Our target is an AraC-type arabinose-binding/dimerisation domain-containing protein from the Terrabacteria group.

Here is its sequence: MKLVRQDLAAAVADQGPIFVGDVLRQNLVAEGDADSLRVTAVTFQDGARNRWHHHSTEQVLVVTAGRGIVATDEEELRVSPGDVVLVRPGERHWHGAEPGEDFTHLSILLPGELTIED

And here is the minibinder we start from: QNSGLKGYVYIHFVKQPDGSYTEFIVYEAVGKDKKTGRALLKLYMFKADEPLTDDDMKAILEMGDKVTDKKQFDKFMKILEENGATPVTYRI

The predicted pose of the binder on its target:
Amino acid sequence: MKLVRQDLAAAVADQGPIFVGDVLRQNLVAEGDADSLRVTAVTFQDGARNRWHHHSTEQVLVVTAGRGIVATDEEELRVSPGDVVLVRPGERHWHGAEPGEDFTHLSILLPGELTIED
Amino acid sequence: QNSGLKGYVYIHFVKQPDGSYTEFIVYEAVGKDKKTGRALLKLYMFKADEPLTDDDMKAILEMGDKVTDKKQFDKFMKILEENGATPVTYRI
């Protein structure tokens, strides 16, 4: 059994090209902890977001703090703490904080491929 | 320390809170989205067994710059894994 506490001081600032604005991430369930499940806390600061992308596997977003947007080609959903979003394999999407807001979600994923649009 | 968005492979090194580099992302150019015309990139994340030195990062960039096709890409990825880089899931 493993306990990991969310802690922004342990989070990594990620300036990778998938992100627009300031994003922090903290691995909670990492490689070596579990056979398949990976869990990361992702904090989008001050309206930050990621670029359009898709995964080869399912992604579950669990909103834990702040106010966010999750968008596909068909819809934009405003989300708040307690909301759970399922993103299906191959589904083009982006997510991030509402303008001027912070937004934290858990990202629950399986090992797989990640493709972004540049 | 980034190779930019030209060629077949691009590389981004992630700075840790302590200033060290232990994670990096490799991007494989795989085509274009038919709907938007934008380039499509597959992302692969690695964790280094030991913090990367400036020389390590330079060597990785130089190897990536030589990659021009899928066969060379697969060899490059294998070299990374054999030299102390472990594939990890990049989650967002």
């Amino acid at each position: 059994m493993k306990l990991v506490r969310q802690d922004l001081a342990a989070a990594v600032a990620d300036q990778g090209p998938i992100f627009v604005g300031d994003v922090l991430r903290q691995n909670l369930v990492a490689e070596g902890d579990a056979d398949s499940l990976r869990v990361t806390a992702v904090t989008f600061q001050d309206g930050a977001r990621n670029r359009w992308h898709h995964h080869s596997t399912e992604q579950v977003l669990v909103v834990t703090a702040g106010r966010g947007i999750v968008a596909t080609d068909e819809e934009e959903l405003r989300v708040s703490p307690g909301d759970v979003v399922l993103v299906r394999p191959g589904e083009r999407h982006w997510h991030g904080a509402e303008p001027g807001e912070d937004f934290t979600h858990l990202s629950i994923l399986l090992p797989g491929e990640l493709t972004i649009e540049d | 320390q980034n190779s930019g968005l030209k060629g077949y492979v691009y590389i981004h090194f992630v700075k840790q809170p302590d200033g060290s580099y232990t994670e990096f992302i490799v991007y494989e150019a795989v085509g274009k989205d038919k709907k938007t015309g934008r380039a499509l990139l597959k992302l692969y994340m690695f964790k280094a067994d030991e913090p990367l030195t400036d020389d390590d990062m330079k060597a990785i960039l130089e190897m990536g710059d030589k990659v021009t096709d899928k066969k060379q890409f697969d060899k490059f990825m294998k070299i990374l894994e054999e030299n102390g880089a472990t594939p990890v899931t990049y989650r967002i």

Every structure here is modelled, and every verdict on binding is a prediction from that model, not a measurement.

## Candidate 1: R91Q

Once R91Q is made, the predicted interaction with the target is greatly strengthened. We are in the binder's C-terminal loop, where arginine lies against target Arg38, Thr40 and Leu109. Glutamine instead hydrogen-bonds to target Asn27 and Thr40, and to the backbone of Val29 and Val39. Its neutral amide, both donor and acceptor, probably suits this polar site better than a positive charge beside target Arg38. This becomes our parent sequence, the best so far, against which we compare what follows.

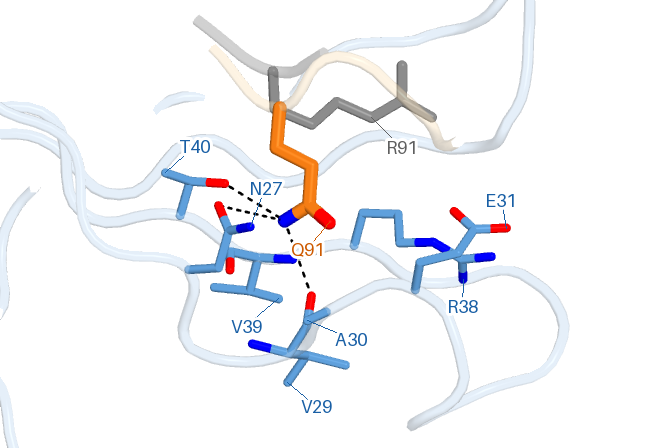
Here is R91Q, with the old side chain gray, the new one orange and target residues, including Asn27, Val29 and Thr40, blue. Dashes in these pictures mark polar contacts in a single prediction; the description keeps to bonds found in a majority of the models.

## Candidate 2: Y90P

If Y90P is engineered into this binder, the target is expected to find it an essentially unchanged partner. In the same loop, proline gives up tyrosine's hydrogen bond to target Asp14 but still touches target Leu114. That bond therefore looks dispensable. With nothing gained, we keep tyrosine.

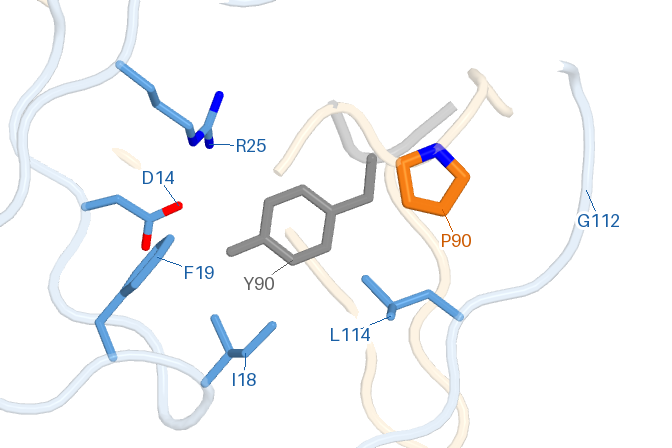
We see Y90P with target Asp14, Ile18 and Leu114.

## Candidate 3: T89W

With T89W, the modelled association with the target seems to deteriorate sharply. Binder Thr89 hydrogen-bonds to target Glu31 through both backbone and side chain, and rests against target Arg38. Tryptophan trades all this for contact with target Pro111 and Gly112, and binder Gln91 loses its bond to target Val39. The bulky ring may be displacing the loop, and we leave it behind.

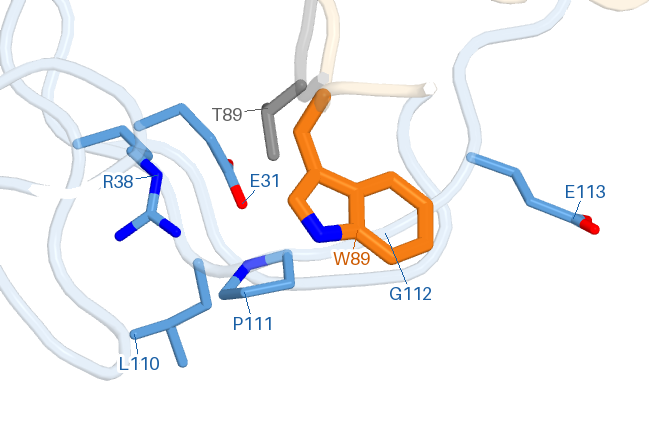
This is T89W among target Glu31, Arg38, Pro111 and Gly112.

## Candidate 4: V88Y, Y90F and Q91H

Under the combination of V88Y, Y90F and Q91H, interaction with the target is predicted to be strongly disfavoured. Binder position 88 still touches target Glu31, but binder Phe90 has no hydroxyl to offer target Asp14. Binder His91 bonds to target Arg25 and Asn27 while giving up the bonds to Thr40, Val29 and Val39. This candidate alone cannot apportion the blame, and the parent sequence stands.

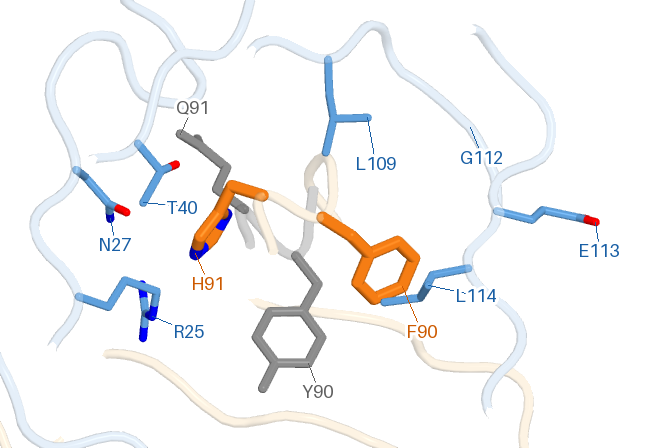
Q91H and Y90F appear with target Arg25, Asn27, Thr40 and Leu114.

## Candidate 5: A39I

Once A39I is made, the computed interaction stays about as it is in the parent sequence. This position on the binder's third strand pairs backbone to backbone with target Asp118. Either residue supplies that hydrogen bond, which probably explains the tie. Alanine stays.

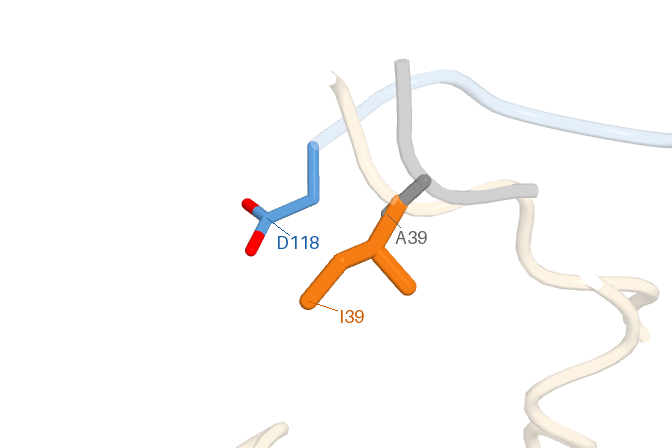
A39I is shown beside target Asp118.

## Candidate 6: Q91H

If Q91H alone is engineered in, the target is predicted to find the binder a far looser partner. Histidine keeps a hydrogen bond to target Thr40 and leans on Arg38 and Leu109, much as arginine does. The bonds to target Asn27, Val29 and Val39 vanish, perhaps because a rigid ring cannot reach where the flexible amide does. So one change from candidate 4 suffices for a large loss, and we keep glutamine.

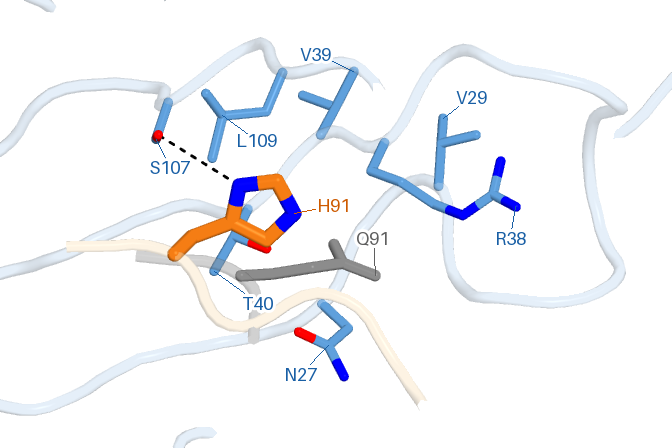
Here Q91H sits among target Asn27, Arg38, Thr40 and Leu109.

## Candidate 7: T89N

With T89N, the predicted association seems to deteriorate. Asparagine preserves the bonds to target Glu31, which may be why it costs less than tryptophan. Yet it too leaves target Arg38 for Pro111 and Gly112, and binder Gln91 again loses its bond to target Val39. Threonine's compact, branched shape appears to position the loop better, and it remains.

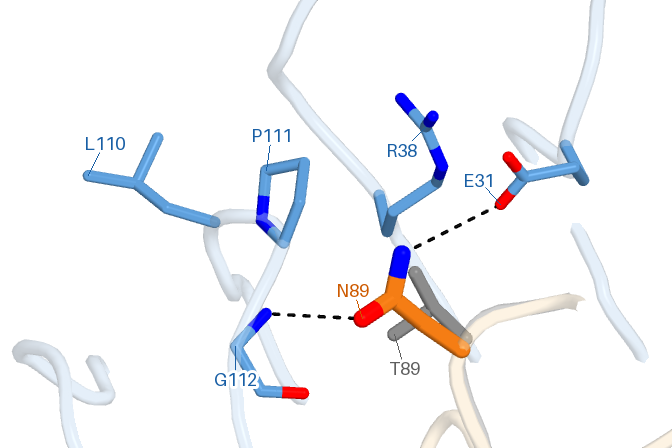
We see T89N with target Glu31, Arg38, Pro111 and Gly112.

## Candidate 8: V88K

Under the V88K variant, interaction is expected to be disfavoured. This loop position touches target Glu31, so you might anticipate a salt bridge, but lysine merely rests against it, as valine does. Meanwhile binder Glu23 loses its salt bridge to target Arg25, a possible source of the cost. We retain valine.

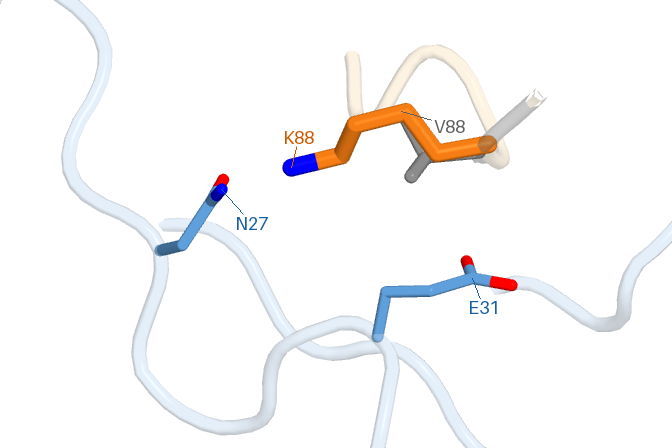
V88K is drawn with target Asn27 and Glu31.

## Candidate 9: E23W

Once E23W is made, the modelled interaction is undermined. On the binder's second strand, glutamate pairs with the positive charge of target Arg25, whereas tryptophan finds no lasting partner. Binder His12 also loses its packing against target Gln15 and Gly16. The charge pair seems worth having, and glutamate stays.

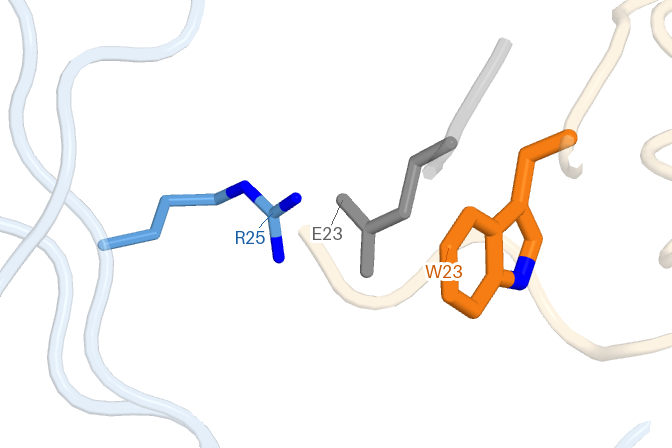
This is E23W beside target Arg25.

## Candidate 10: N2D, K15R and L40M

If N2D, K15R and L40M are engineered in together, the target is predicted to find the binder a tighter partner. The contacts do not really tell us why. In the binder's loops, position 2 still has no stable contact and position 15 still only grazes target Val12 and Ala13. On its third strand, methionine meets target Thr115 and Glu117 just as leucine does. We cannot credit any single change, and all three enter the new parent sequence.

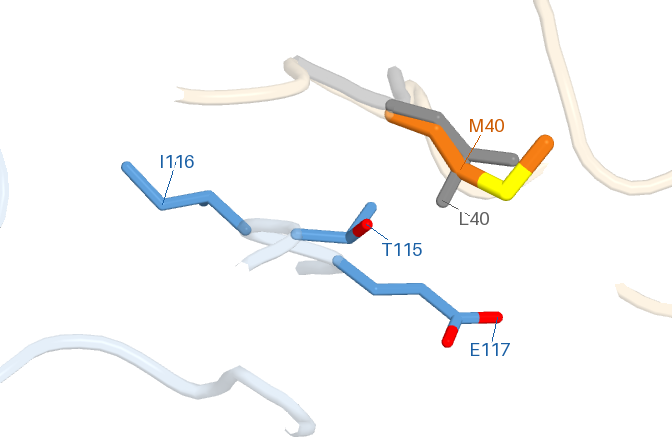
L40M is shown with target Thr115, Ile116 and Glu117.

## Candidate 11: I25Q

With I25Q, the computed association seems to deteriorate. Isoleucine, on the binder's second strand, has no persistent target contact, while glutamine gains a hydrogen bond to target Asp14. But binder His12 comes away from target Pro17, and binder Tyr90 from target Leu114. The new bond may not repay the disturbed packing, so we keep isoleucine.

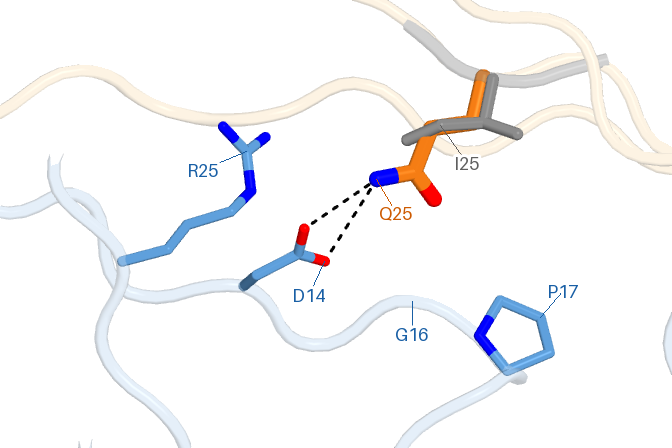
Here is I25Q with target Asp14, Pro17 and Arg25.

## Candidate 12: L41W

Under the L41W variant, interaction is predicted to be favoured. This third-strand position keeps its backbone bond to target Ile116, although tryptophan lacks leucine's packing there. The gains appear at the binder's N-terminus, where Ser3 meets target Arg51 and hydrogen-bonds to target Asp118, and binder Leu5 settles against target Pro17. The large ring may act indirectly by helping to seat that segment. L41W joins the parent sequence.

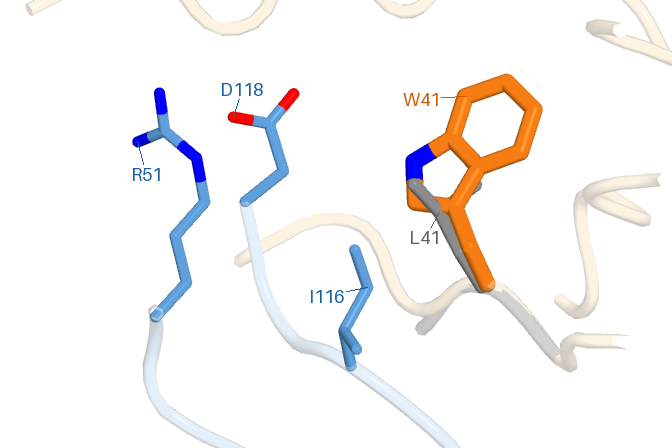
L41W appears with target Arg51, Ile116 and Asp118.

## Candidate 13: I92F

Once I92F is made, the predicted interaction is roughly preserved. The binder's last residue sits against hydrophobic target residues Ile18, Phe19 and Leu114. Phenylalanine keeps these, reaches target His53 and His55, and bonds through its backbone to target Gln59 and Ser107. The extra contacts bring no clear benefit, perhaps because isoleucine already covers the patch that matters. The parent sequence stands.

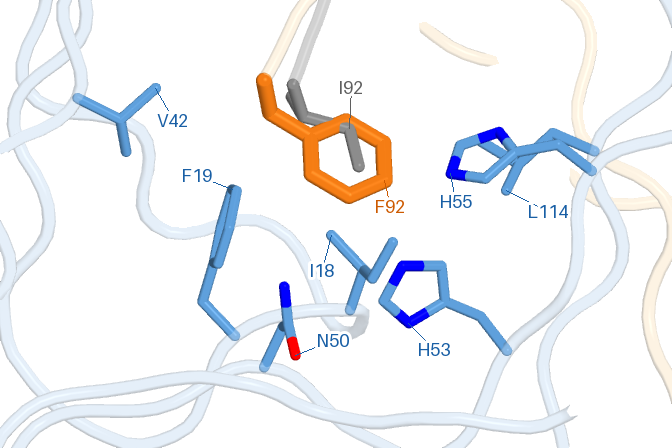
We see I92F among target Ile18, Phe19, His53, His55 and Leu114.

## Candidate 14: V14W, R38Y and T89Y

If V14W, R38Y and T89Y are introduced, the target is expected to find the binder a much looser partner. On the binder's first strand, Trp14 gains packing against target Asp14, Gln15 and Arg25, while binder His12 loses its hold on target Gly16. On the third strand, binder Tyr38 keeps target Asp118 but loses Glu117. Binder Tyr89 forfeits the side-chain bond to target Glu31 and shifts toward Pro111. That echoes T89W, though we cannot separate the effects here, and none of these changes is kept.

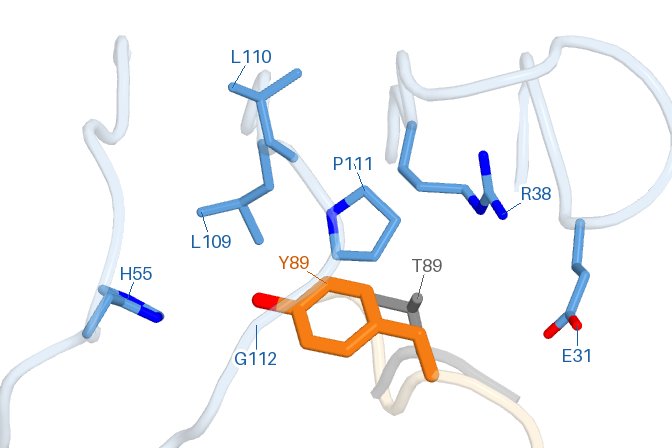
T89Y is drawn with target Glu31, Arg38, Leu109 and Pro111.

## Candidate 15: L5Y, E23D and Q91N

With L5Y, E23D and Q91N, the modelled association seems to deteriorate severely. In the binder's N-terminal loop, Tyr5 loses target Pro17 and only brushes Asp118. Binder Asp23 misses the salt bridge to target Arg25. Binder Asn91 still bonds to target Thr40, but swaps Asn27, Val29 and Val39 for bonds to Arg38 and Ser107. Both E23D and Q91N preserve chemistry while shortening the side chain, so reach may matter, although neither is tested alone. We keep the parent sequence.

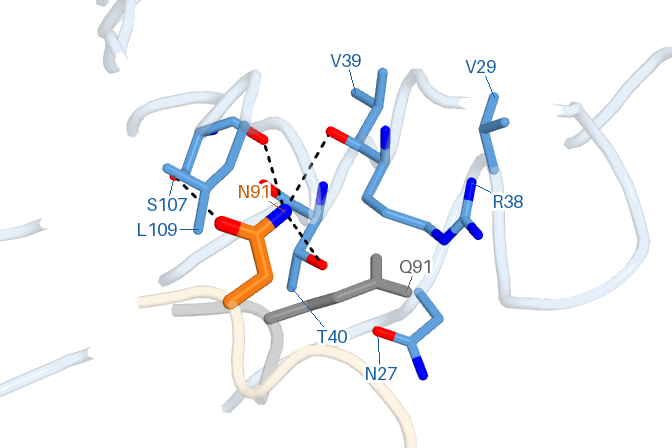
This is Q91N among target Asn27, Arg38, Thr40 and Ser107.

## Candidate 16: L5M

Under the L5M variant, the predicted interaction is largely unaffected. Methionine lies against target Pro17 and Asp118 as leucine does, suggesting that a hydrophobic chain of similar size serves equally well. Leucine stays.

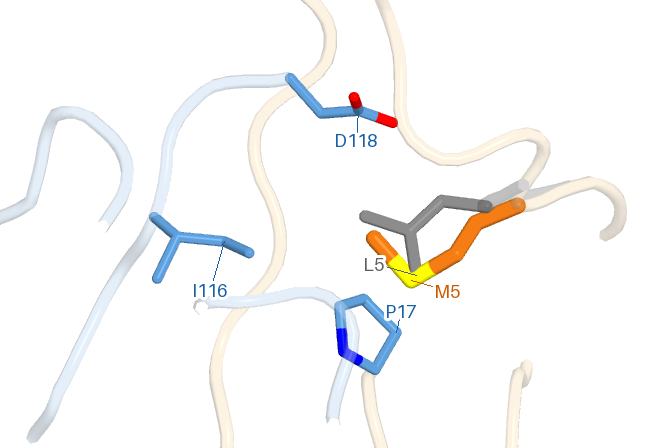
L5M is shown with target Pro17, Ile116 and Asp118.

## Candidate 17: D2W

Once D2W is made, the computed interaction is undermined. Near the binder's N-terminus, aspartate hardly reaches target Arg51, while tryptophan spreads over target Pro17, Arg51, Ile116 and Asp118. However, binder Ser3 loses target Arg51, and binder Tyr27 and Leu43 lose target Ile18. The ring may win its place at the expense of the surrounding fit, and we keep aspartate.

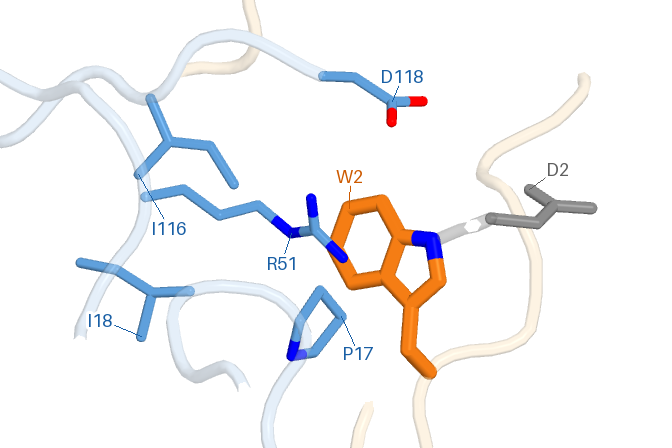
D2W appears with target Pro17, Ile18, Arg51 and Asp118, the old binder laid onto the new pose.

## Candidate 18: H12F, A39I and Y90R

If H12F, A39I and Y90R are engineered in, the target is predicted to find the binder a far looser partner. The complex cannot be modelled reliably, so we have no new contacts to read. In the parent sequence, His12 on the binder's first strand hydrogen-bonds to the backbone of target Gly16, which phenylalanine's side chain cannot do. Arginine at binder position 90 would bring charge near target Ile18 and Leu114. Since A39I alone is neutral in candidate 5, the other two are likelier suspects. We carry none forward.

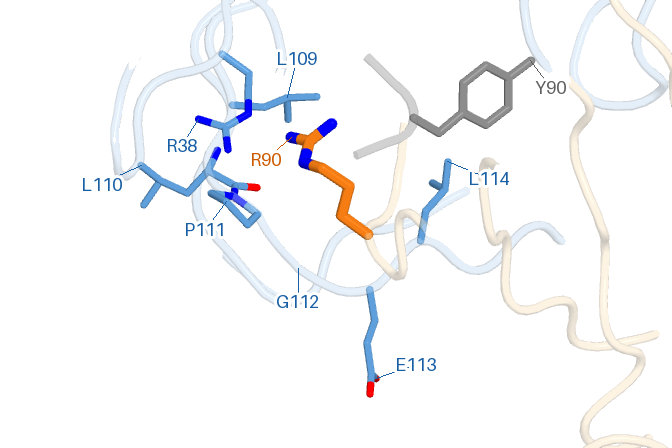
Y90R is laid onto the parent sequence's pose, with target Arg38, Pro111, Glu113 and Leu114.

## Candidate 19: Q1G

With Q1G, the predicted association seems to hold. The binder's first residue loses its backbone hydrogen bond to target Arg51 and just skims Asp118. Binder Asp2 gains a salt bridge to target Arg51 and a backbone bond to target Asp118, but also approaches the latter's negative charge. These effects may cancel, and glutamine stays.

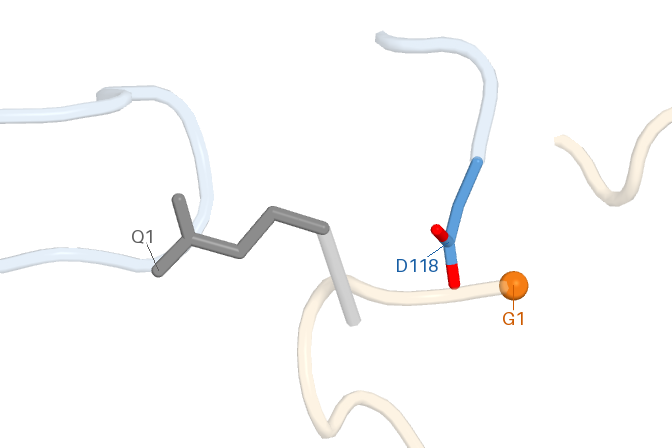
Here is Q1G beside target Asp118, the old binder laid onto the new pose.

## What this target wants

Our best design overall is candidate 12, which carries N2D, K15R, L40M, L41W and R91Q. Its interface is confidently modelled, and it is predicted to bind far better than the starting design.

Here is its sequence: QDSGLKGYVYIHFVRQPDGSYTEFIVYEAVGKDKKTGRAMWKLYMFKADEPLTDDDMKAILEMGDKVTDKKQFDKFMKILEENGATPVTYQI

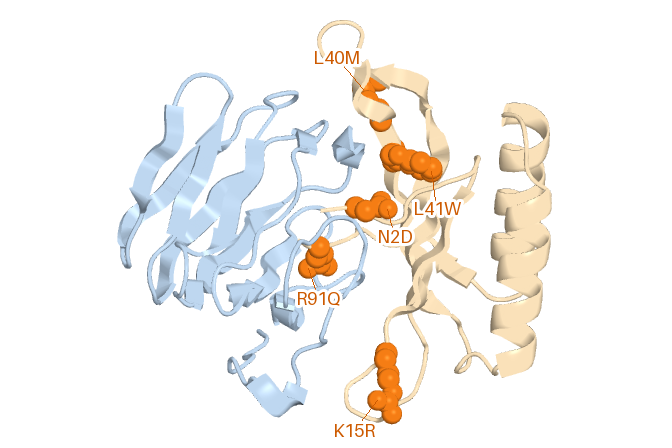
The whole final complex shows the target in pale blue, the binder in pale orange and the side chains that differ from the start as orange spheres.

Above all, the predictions favour a closely fitted C-terminal loop on the binder. That means glutamine at 91, reaching target Asn27, Thr40 and the nearby backbone, and threonine at 89, against target Glu31 and Arg38. Valine is preferred to lysine at binder position 88. Position 90 accepts tyrosine or proline, and 92 isoleucine or phenylalanine, all offering nonpolar surface to target Leu114.

The binder's third strand pairs through the backbone of positions 39, 41 and 43 with target Asp118, Ile116 and Leu114, and tryptophan is favoured over leucine at binder position 41. The predictions also favour keeping binder Glu23 opposite target Arg25, with binder His12 and a leucine or methionine at position 5 against target Pro17.

They discourage larger side chains at binder position 89, arginine or histidine at 91, glutamine at 25, and tryptophan at 2 or 23. Added contacts alone do not promise better predicted binding, so weigh each one against what it displaces.